Interviewer: The target is dUTP diphosphatase: MQLHEEAQLPKEATAGSVGLDLSSISSVEVLPNRIVPTAYMVHTGIALEIPKGYHGKVFLRSSTGAKTKLRLANGTGIIDSDYRGELLLLVENIGQYSEYISKGQRIAQLILEKNEAFKISVVNKLSDTERGTAGIGSTGN

The starting antibody Fv, with each chain numbered sequentially, is: VH: EVQLVESGGGLVQPGKSLKLSCEASGFTLSDYFMHWVRQAPGRGLESVAYIDFSGSDTKYADAVKGRFTVSRDNAKNLLFLQMNILKSEDTAMYYCARLDHGKLYWGQGTMVTVSS VL: DIQMTQSPSSLPASLGDRVTINCQASQDLSYYLNWYQQKPGKAPKLLIYYVNSLEDGVPSRFSGSGSGRDSSFTISSLESEDIGSYYCQQSKSHLRTFGPGTKLEIK

Computed backbone of the complex, before any changes:
Amino acid sequence: MQLHEEAQLPKEATAGSVGLDLSSISSVEVLPNRIVPTAYMVHTGIALEIPKGYHGKVFLRSSTGAKTKLRLANGTGIIDSDYRGELLLLVENIGQYSEYISKGQRIAQLILEKNEAFKISVVNKLSDTERGTAGIGSTGN
Amino acid sequence: EVQLVESGGGLVQPGKSLKLSCEASGFTLSDYFMHWVRQAPGRGLESVAYIDFSGSDTKYADAVKGRFTVSRDNAKNLLFLQMNILKSEDTAMYYCARLDHGKLYWGQGTMVTVSS
Amino acid sequence: DIQMTQSPSSLPASLGDRVTINCQASQDLSYYLNWYQQKPGKAPKLLIYYVNSLEDGVPSRFSGSGSGRDSSFTISSLESEDIGSYYCQQSKSHLRTFGPGTKLEIK
């Protein structure tokens, strides 16, 4: 649903792409976190009805992460199927200076994922694995 | 090295038009928001126009709205200001300015004189 | 447009004086306010950005402060090289507007 005349409807970036691009409806200056330690709310001007049994995930586009100091403040956005409001992008600037977003600039992408049902079992011991409690760099090649 | 060079100024009669150019070198113009700022002789600085990376968003001072148009040709590293229906109040030094890290970086300016 | 005012418009002062210039905006600027110095015949030079951040290479005798719609610029001890015009500039809107300027002169 288009909420603003400047909104761009999501569309696939290329054939075979996983996500749908999300764009800003306005040009903005995002101050560095050291000046304003709260996330800036970027308006996309769109709202979605996500089918029951699915949820949306929002990721920063790789080009935005590579070329700018902008990051999503929440890492990955989760959009539940009952959300009807505007899709907002929570951006932060981890650099020393202002970063800029142009009107219509694609900065994030959305994917849909199917929900998985599960039950939590409380146990007093976890089963053994070869990995065990090993973390980062636990295997060689 | 970063340079901004304005051109196209001159003496013009009221009601006529001029087009100013700003040539950028030493950087990629499409990476920056750009501005036009003017200063009348003996007067303060006055913002004229703003343009985003692609030209999809522009803003104008009330005094020039409807008469001036800012544009850019990113492939040629050029910024333009089309000034129509010039008035004596438009007499000023016109600067193009690059917005970088929240700061404006200025060119040398080009003088526009509107005299009847 | 965000309207900007400055006071005083002209400021005669003696060397070594503490000098303060005030700037007011038509709306809350948060940290989107800068101060520029312009010497005669020269392009403006940035001194202060984000209300109170000193630009590299600018002497520590310069400072800025402010909250809401009101900001100030201070020179702790005036030197002869500080003569010129001073402008506040808001950067909250895309059309960045300047105050009318303050001309700083030696008595």

Designer: Every structure and change in binding discussed here is a computational prediction, not an observation.

Interviewer: The first step pairs heavy-chain S54T with light-chain Y50L. What happens?

Designer: The result is a far poorer predicted binder, with no reliable pose. Light-chain Y50 lies against target L31, P32 and I35 and hydrogen-bonds to target S98, while heavy-chain S54 has no lasting contact. Leucine lacks both ring and hydroxyl, which makes it the likelier cause, though neither substitution is tested alone.

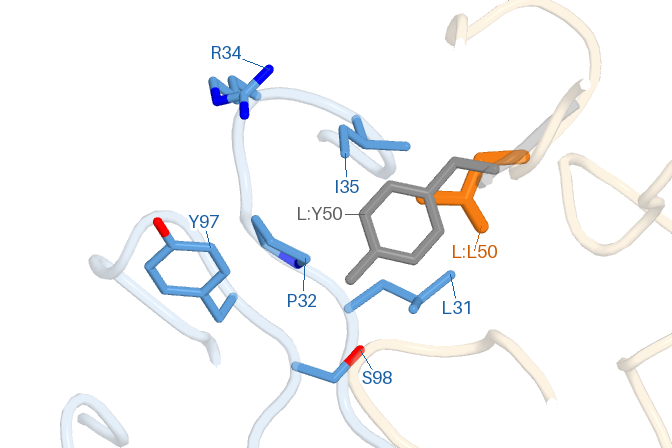
Light-chain Y50L near target L31, P32, I35 and S98, with the old side chain gray, the new one orange and target residues blue. Here and below, any dashes link polar atoms that lie close in one sampled model; the discussion ignores those that don't recur across predictions.

Interviewer: What about light-chain Y50W with heavy-chain D57S?

Designer: This too is a far poorer predicted binder than the start, and it cannot be placed with confidence. Tryptophan is aromatic, but bulkier than tyrosine and without its hydroxyl. Heavy-chain D57 hydrogen-bonds to target S27 and forms a salt bridge with target K103, which neutral serine cannot do. Either change could be responsible.

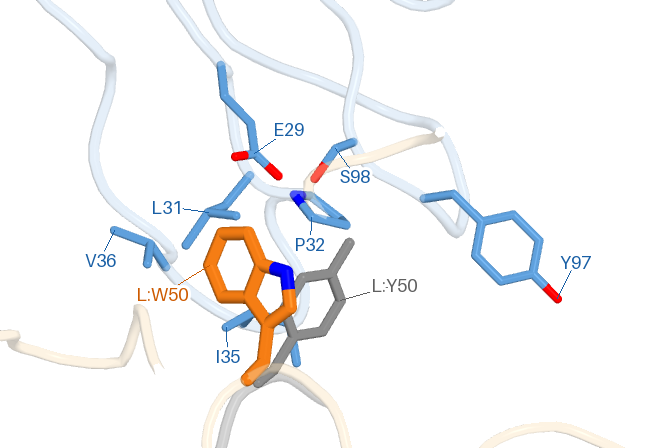
Light-chain Y50W, laid onto the earlier design's pose, near target L31, P32, I35 and S98.

Interviewer: Next come light-chain S53Y and H94N.

Designer: Together they make a better predicted binder, and both carry forward in the running best. Light-chain S53 only grazes target R34 and I35, whereas the tyrosine rests against I35. Light-chain N94 does what the histidine did, touching target S27 and hydrogen-bonding to its backbone. Covering more of the hydrophobic I35 plausibly helps, but the credit belongs to the pair.

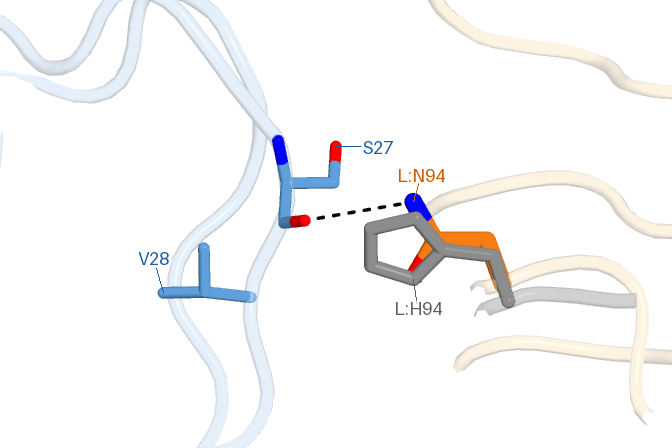
Light-chain H94N beside target S27 and V28.

Interviewer: How does light-chain Y31N fare on that background?

Designer: It gives a far poorer predicted binder. The tyrosine covers target I35 and V36, while the small, polar asparagine holds no steady contact, and the pose shifts. Heavy-chain F33 and L99 find new contacts, but light-chain Y32 lets go of target E29, and heavy-chain G102 loses its backbone hydrogen bond to target Y100. The ring seems to help hold the whole antibody in position.

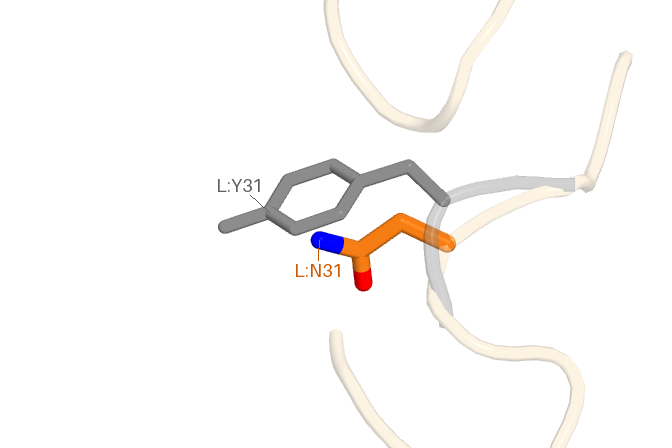
Light-chain Y31N, with the old binder laid onto the new pose and no target residue close enough to draw.

Interviewer: And heavy-chain D52G?

Designer: That is a poorer predicted binder. In the running best, the aspartate sits against target S102 and hydrogen-bonds to it. Glycine hardly reaches that serine, so the loss probably reflects the missing carboxylate, a good partner for a hydroxyl.

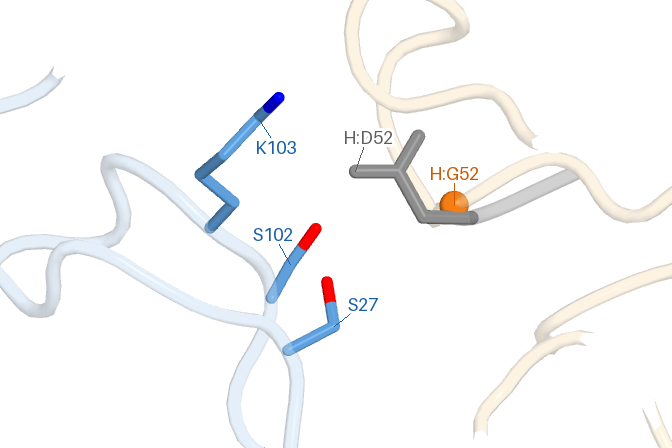
Heavy-chain D52G near target S27, S102 and K103.

Interviewer: What does light-chain N94L do?

Designer: It makes the design a poorer predicted binder. Leucine still touches target S27, but the hydrogen bond to its backbone is gone, as is the one from light-chain Y32 to the backbone of target E29. Histidine and asparagine both bond to S27, which suggests this position needs a polar group as well as bulk.

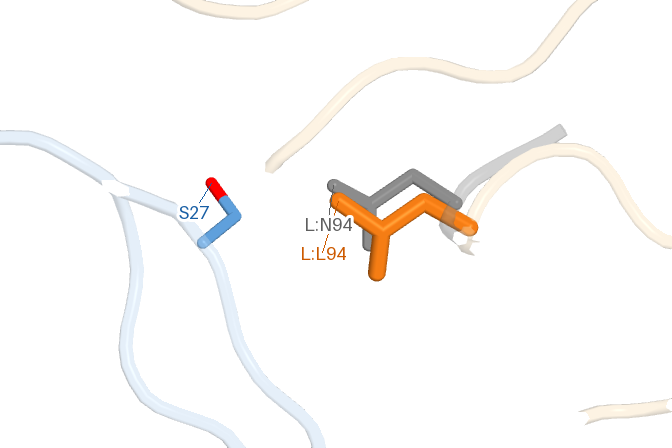
Light-chain N94L beside target S27.

Interviewer: The next substitution is heavy-chain Y50R.

Designer: A far poorer predicted binder results. The tyrosine hydrogen-bonds to target S27. Arginine only brushes that residue, and light-chain N94 also stops fitting closely against it. A flexible, charged side chain is apparently no substitute for a hydroxyl held in place by a ring.

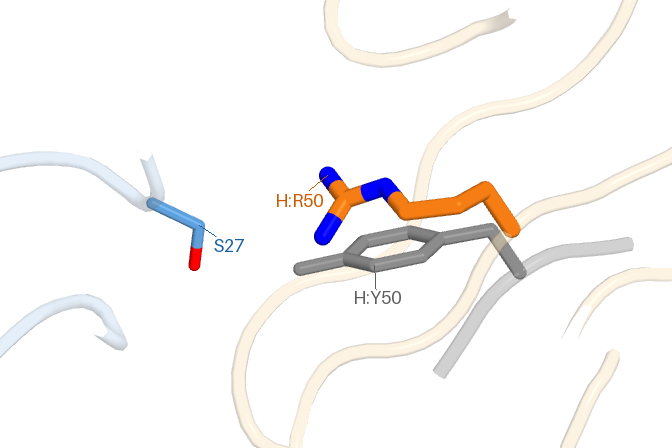
Heavy-chain Y50R beside target S27.

Interviewer: What about heavy-chain D57N with light-chain Y49W?

Designer: That pair is a far poorer predicted binder, and its pose is too uncertain to read. Asparagine keeps the aspartate's shape but not the charge that pairs with target K103. Light-chain Y49, in the framework, only skims target R34 and Y97, and tryptophan might crowd that edge. The two explanations cannot be separated.

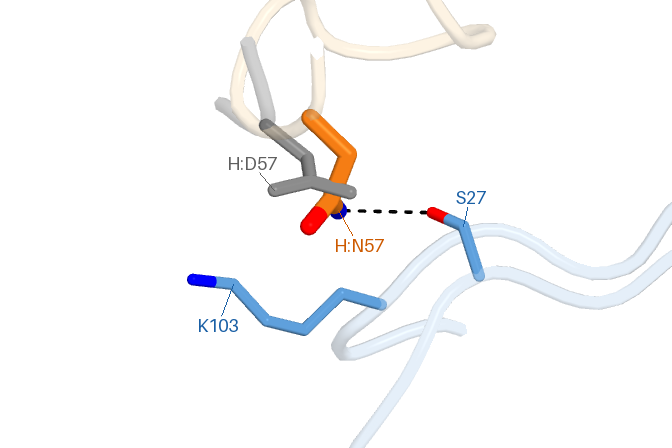
Heavy-chain D57N near target S27 and K103.

Interviewer: And heavy-chain Y50S together with heavy-chain D57K?

Designer: Again the design is a far poorer predicted binder with no dependable pose. Both original residues hydrogen-bond to target S27. Serine is probably too short to stand in for tyrosine, and lysine would put a positive charge beside target K103. Every variant that removes heavy-chain D57 fares badly, but each carries a second substitution, so the case for that charge is an inference.

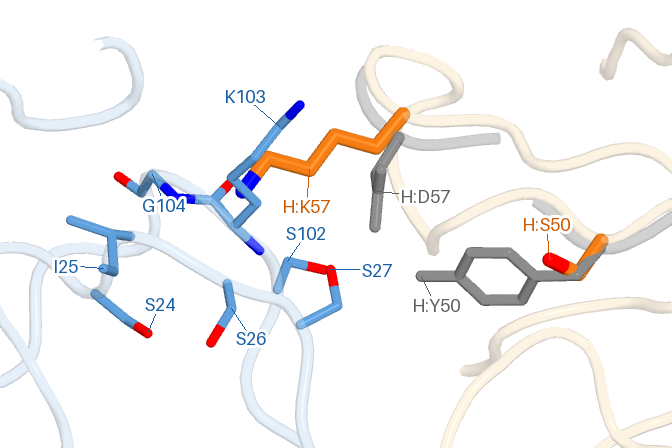
Heavy-chain D57K and Y50S, laid onto the earlier design's pose, near target S27, S102 and K103.

Interviewer: The next step combines heavy-chain F33V and light-chain Y53M.

Designer: Against the running best, it is a far poorer predicted binder. Heavy-chain F33 spans target S27, Y100 and S102, while valine reaches only Y100. That target tyrosine gains packing and a hydrogen bond from heavy-chain Y50 but loses its bond to the backbone of heavy-chain G102. Light-chain M53 keeps the contact with target I35, so suspicion falls on the lost phenylalanine, without proof.

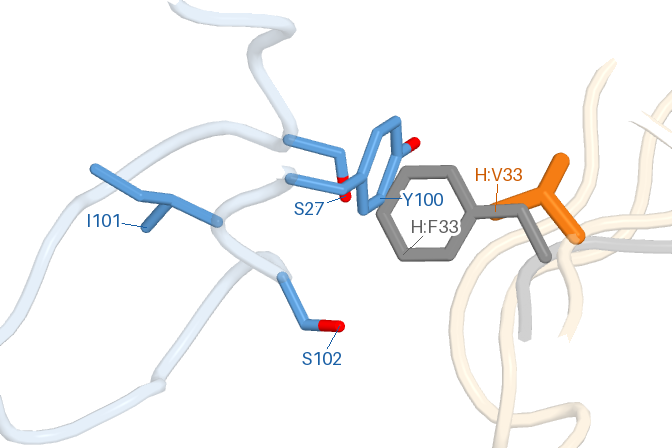
Heavy-chain F33V near target S27, Y100 and S102.

Interviewer: What happens with heavy-chain G102M, in CDR-H3?

Designer: It yields a poorer predicted binder. The glycine's backbone hydrogen-bonds to target Y100, whereas methionine leans on target Y97. The backbone of heavy-chain H101 takes over the bond to Y100, and heavy-chain D52 gains one to target S27. These contacts do not explain the decline, though the loop may need glycine's flexibility.

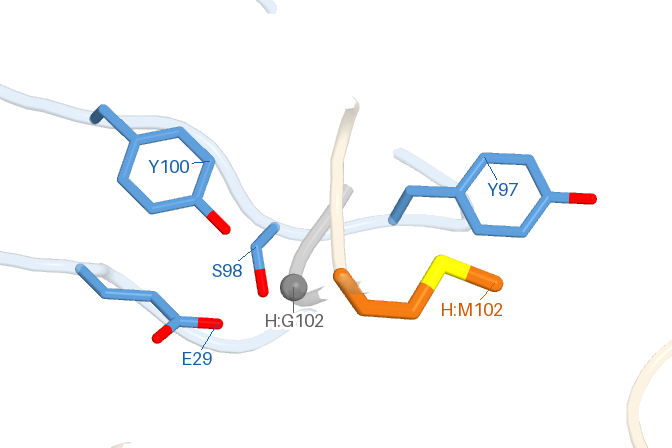
Heavy-chain G102M near target E29, Y97, S98 and Y100.

Interviewer: How about light-chain Y32F and S91N?

Designer: They produce a far poorer predicted binder. Light-chain Y32 lies against target E29 and L31 and hydrogen-bonds to the E29 backbone. Phenylalanine, lacking the hydroxyl, sits against target V36 and Y40 instead, and light-chain N91 loses the serine's faint contact with E29. Although heavy-chain D52 and D57 gain contacts with target S27, heavy-chain Y50 loses its bond there, the salt bridge to target K103 breaks, and light-chain Y31 leaves target I35. The hydroxyl may keep the interface aligned, but S91N could contribute too.

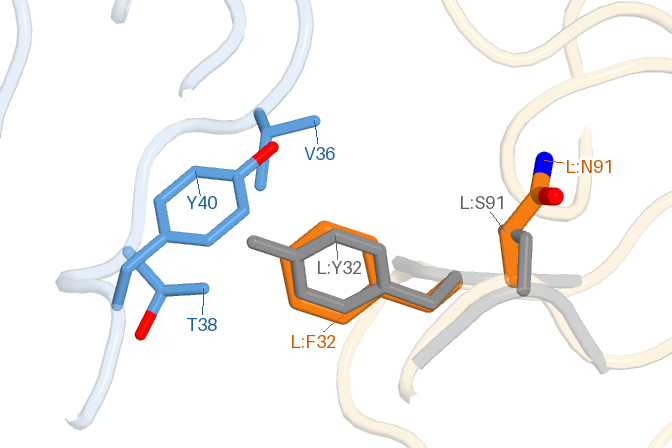
Light-chain Y32F and S91N, with the old binder laid onto the new pose, near target V36, T38 and Y40.

Interviewer: What does heavy-chain K103L do?

Designer: It gives a better predicted binder, which becomes the running best. This CDR-H3 lysine only grazes target Y97, and leucine has no persistent target contact. Meanwhile, the backbone hydrogen bond to target Y100 passes from heavy-chain G102 to heavy-chain D100. The benefit looks indirect, perhaps from how the loop settles, and the contacts alone do not establish why.

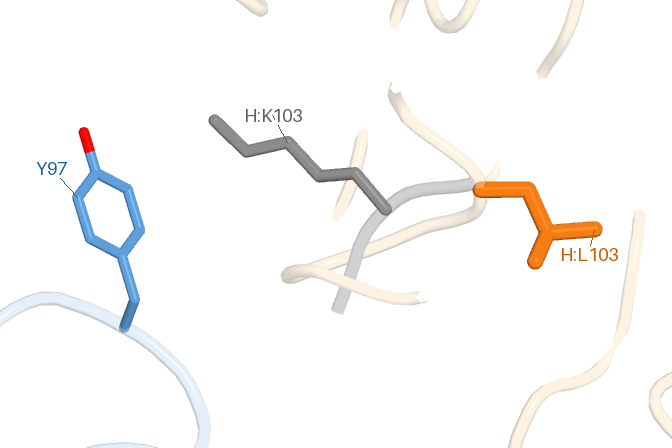
Heavy-chain K103L near target Y97.

Interviewer: And heavy-chain D100W on top of that?

Designer: It is about as good a predicted binder, so the running best keeps the aspartate. Tryptophan rests on target Y97, the backbone bond to target Y100 moves to heavy-chain H101, and light-chain Y53 gains a hydrogen bond to target R34. Added contacts do not necessarily add predicted affinity.

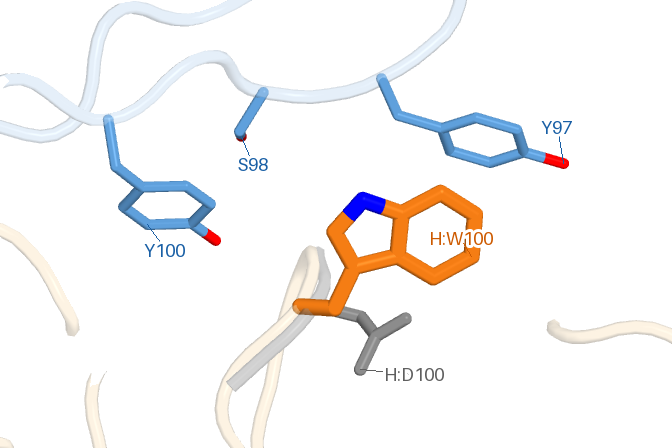
Heavy-chain D100W near target Y97, S98 and Y100.

Interviewer: What about heavy-chain D52P with light-chain R96L?

Designer: The combination is a far poorer predicted binder. Proline only skims target S27 and S102, giving up the aspartate's hydrogen bond to S102. Leucine loses the arginine's salt bridge with target E29 and finds no steady replacement. The first loss echoes heavy-chain D52G, and the second plausibly adds to it, though its share is unknown.

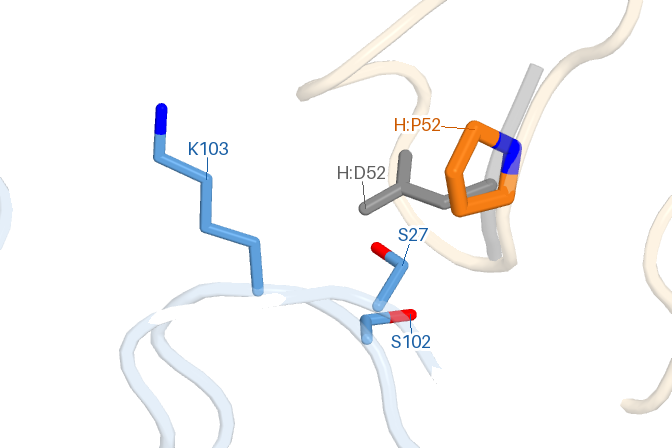
Heavy-chain D52P near target S27, S102 and K103.

Interviewer: Which design comes out best overall?

Designer: The one carrying light-chain S53Y and H94N and heavy-chain K103L. It is a far better predicted binder than the start, with a confidently modelled interface. Its sequence is: VH: EVQLVESGGGLVQPGKSLKLSCEASGFTLSDYFMHWVRQAPGRGLESVAYIDFSGSDTKYADAVKGRFTVSRDNAKNLLFLQMNILKSEDTAMYYCARLDHGLLYWGQGTMVTVSS VL: DIQMTQSPSSLPASLGDRVTINCQASQDLSYYLNWYQQKPGKAPKLLIYYVNYLEDGVPSRFSGSGSGRDSSFTISSLESEDIGSYYCQQSKSNLRTFGPGTKLEIK

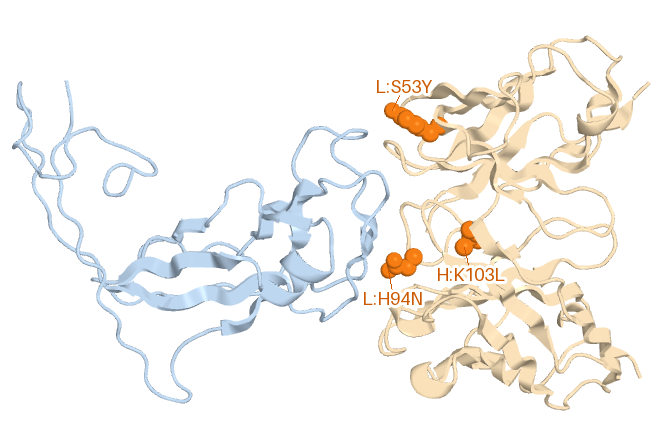
The whole final complex, with the target pale blue, the binder pale orange and the side chains that differ from the start as orange spheres.

Interviewer: So what does this target want from a binder?

Designer: The predictions favor aromatic cover over target L31, P32, I35 and V36, supplied by light-chain Y31, Y32, Y50 and Y53, with Y32 and Y50 also hydrogen-bonding to the target backbone. Of these, only Y31 is tested alone. Around target S27 and S102, single substitutions support keeping hydrogen-bonding side chains: heavy-chain Y50 and D52, and light-chain N94.

Paired substitutions suggest, less firmly, keeping the ring of heavy-chain F33 against target Y100, acidic heavy-chain D57 near target K103, and basic light-chain R96 opposite target E29. In CDR-H3, whose backbone bonds to target Y100, the predictions favor glycine over methionine at heavy-chain 102 and leucine over lysine at heavy-chain 103. They argue against shrinking the contact rings, stripping out polar partners or removing complementary charges, and they show no gain from extra bulk against target Y97.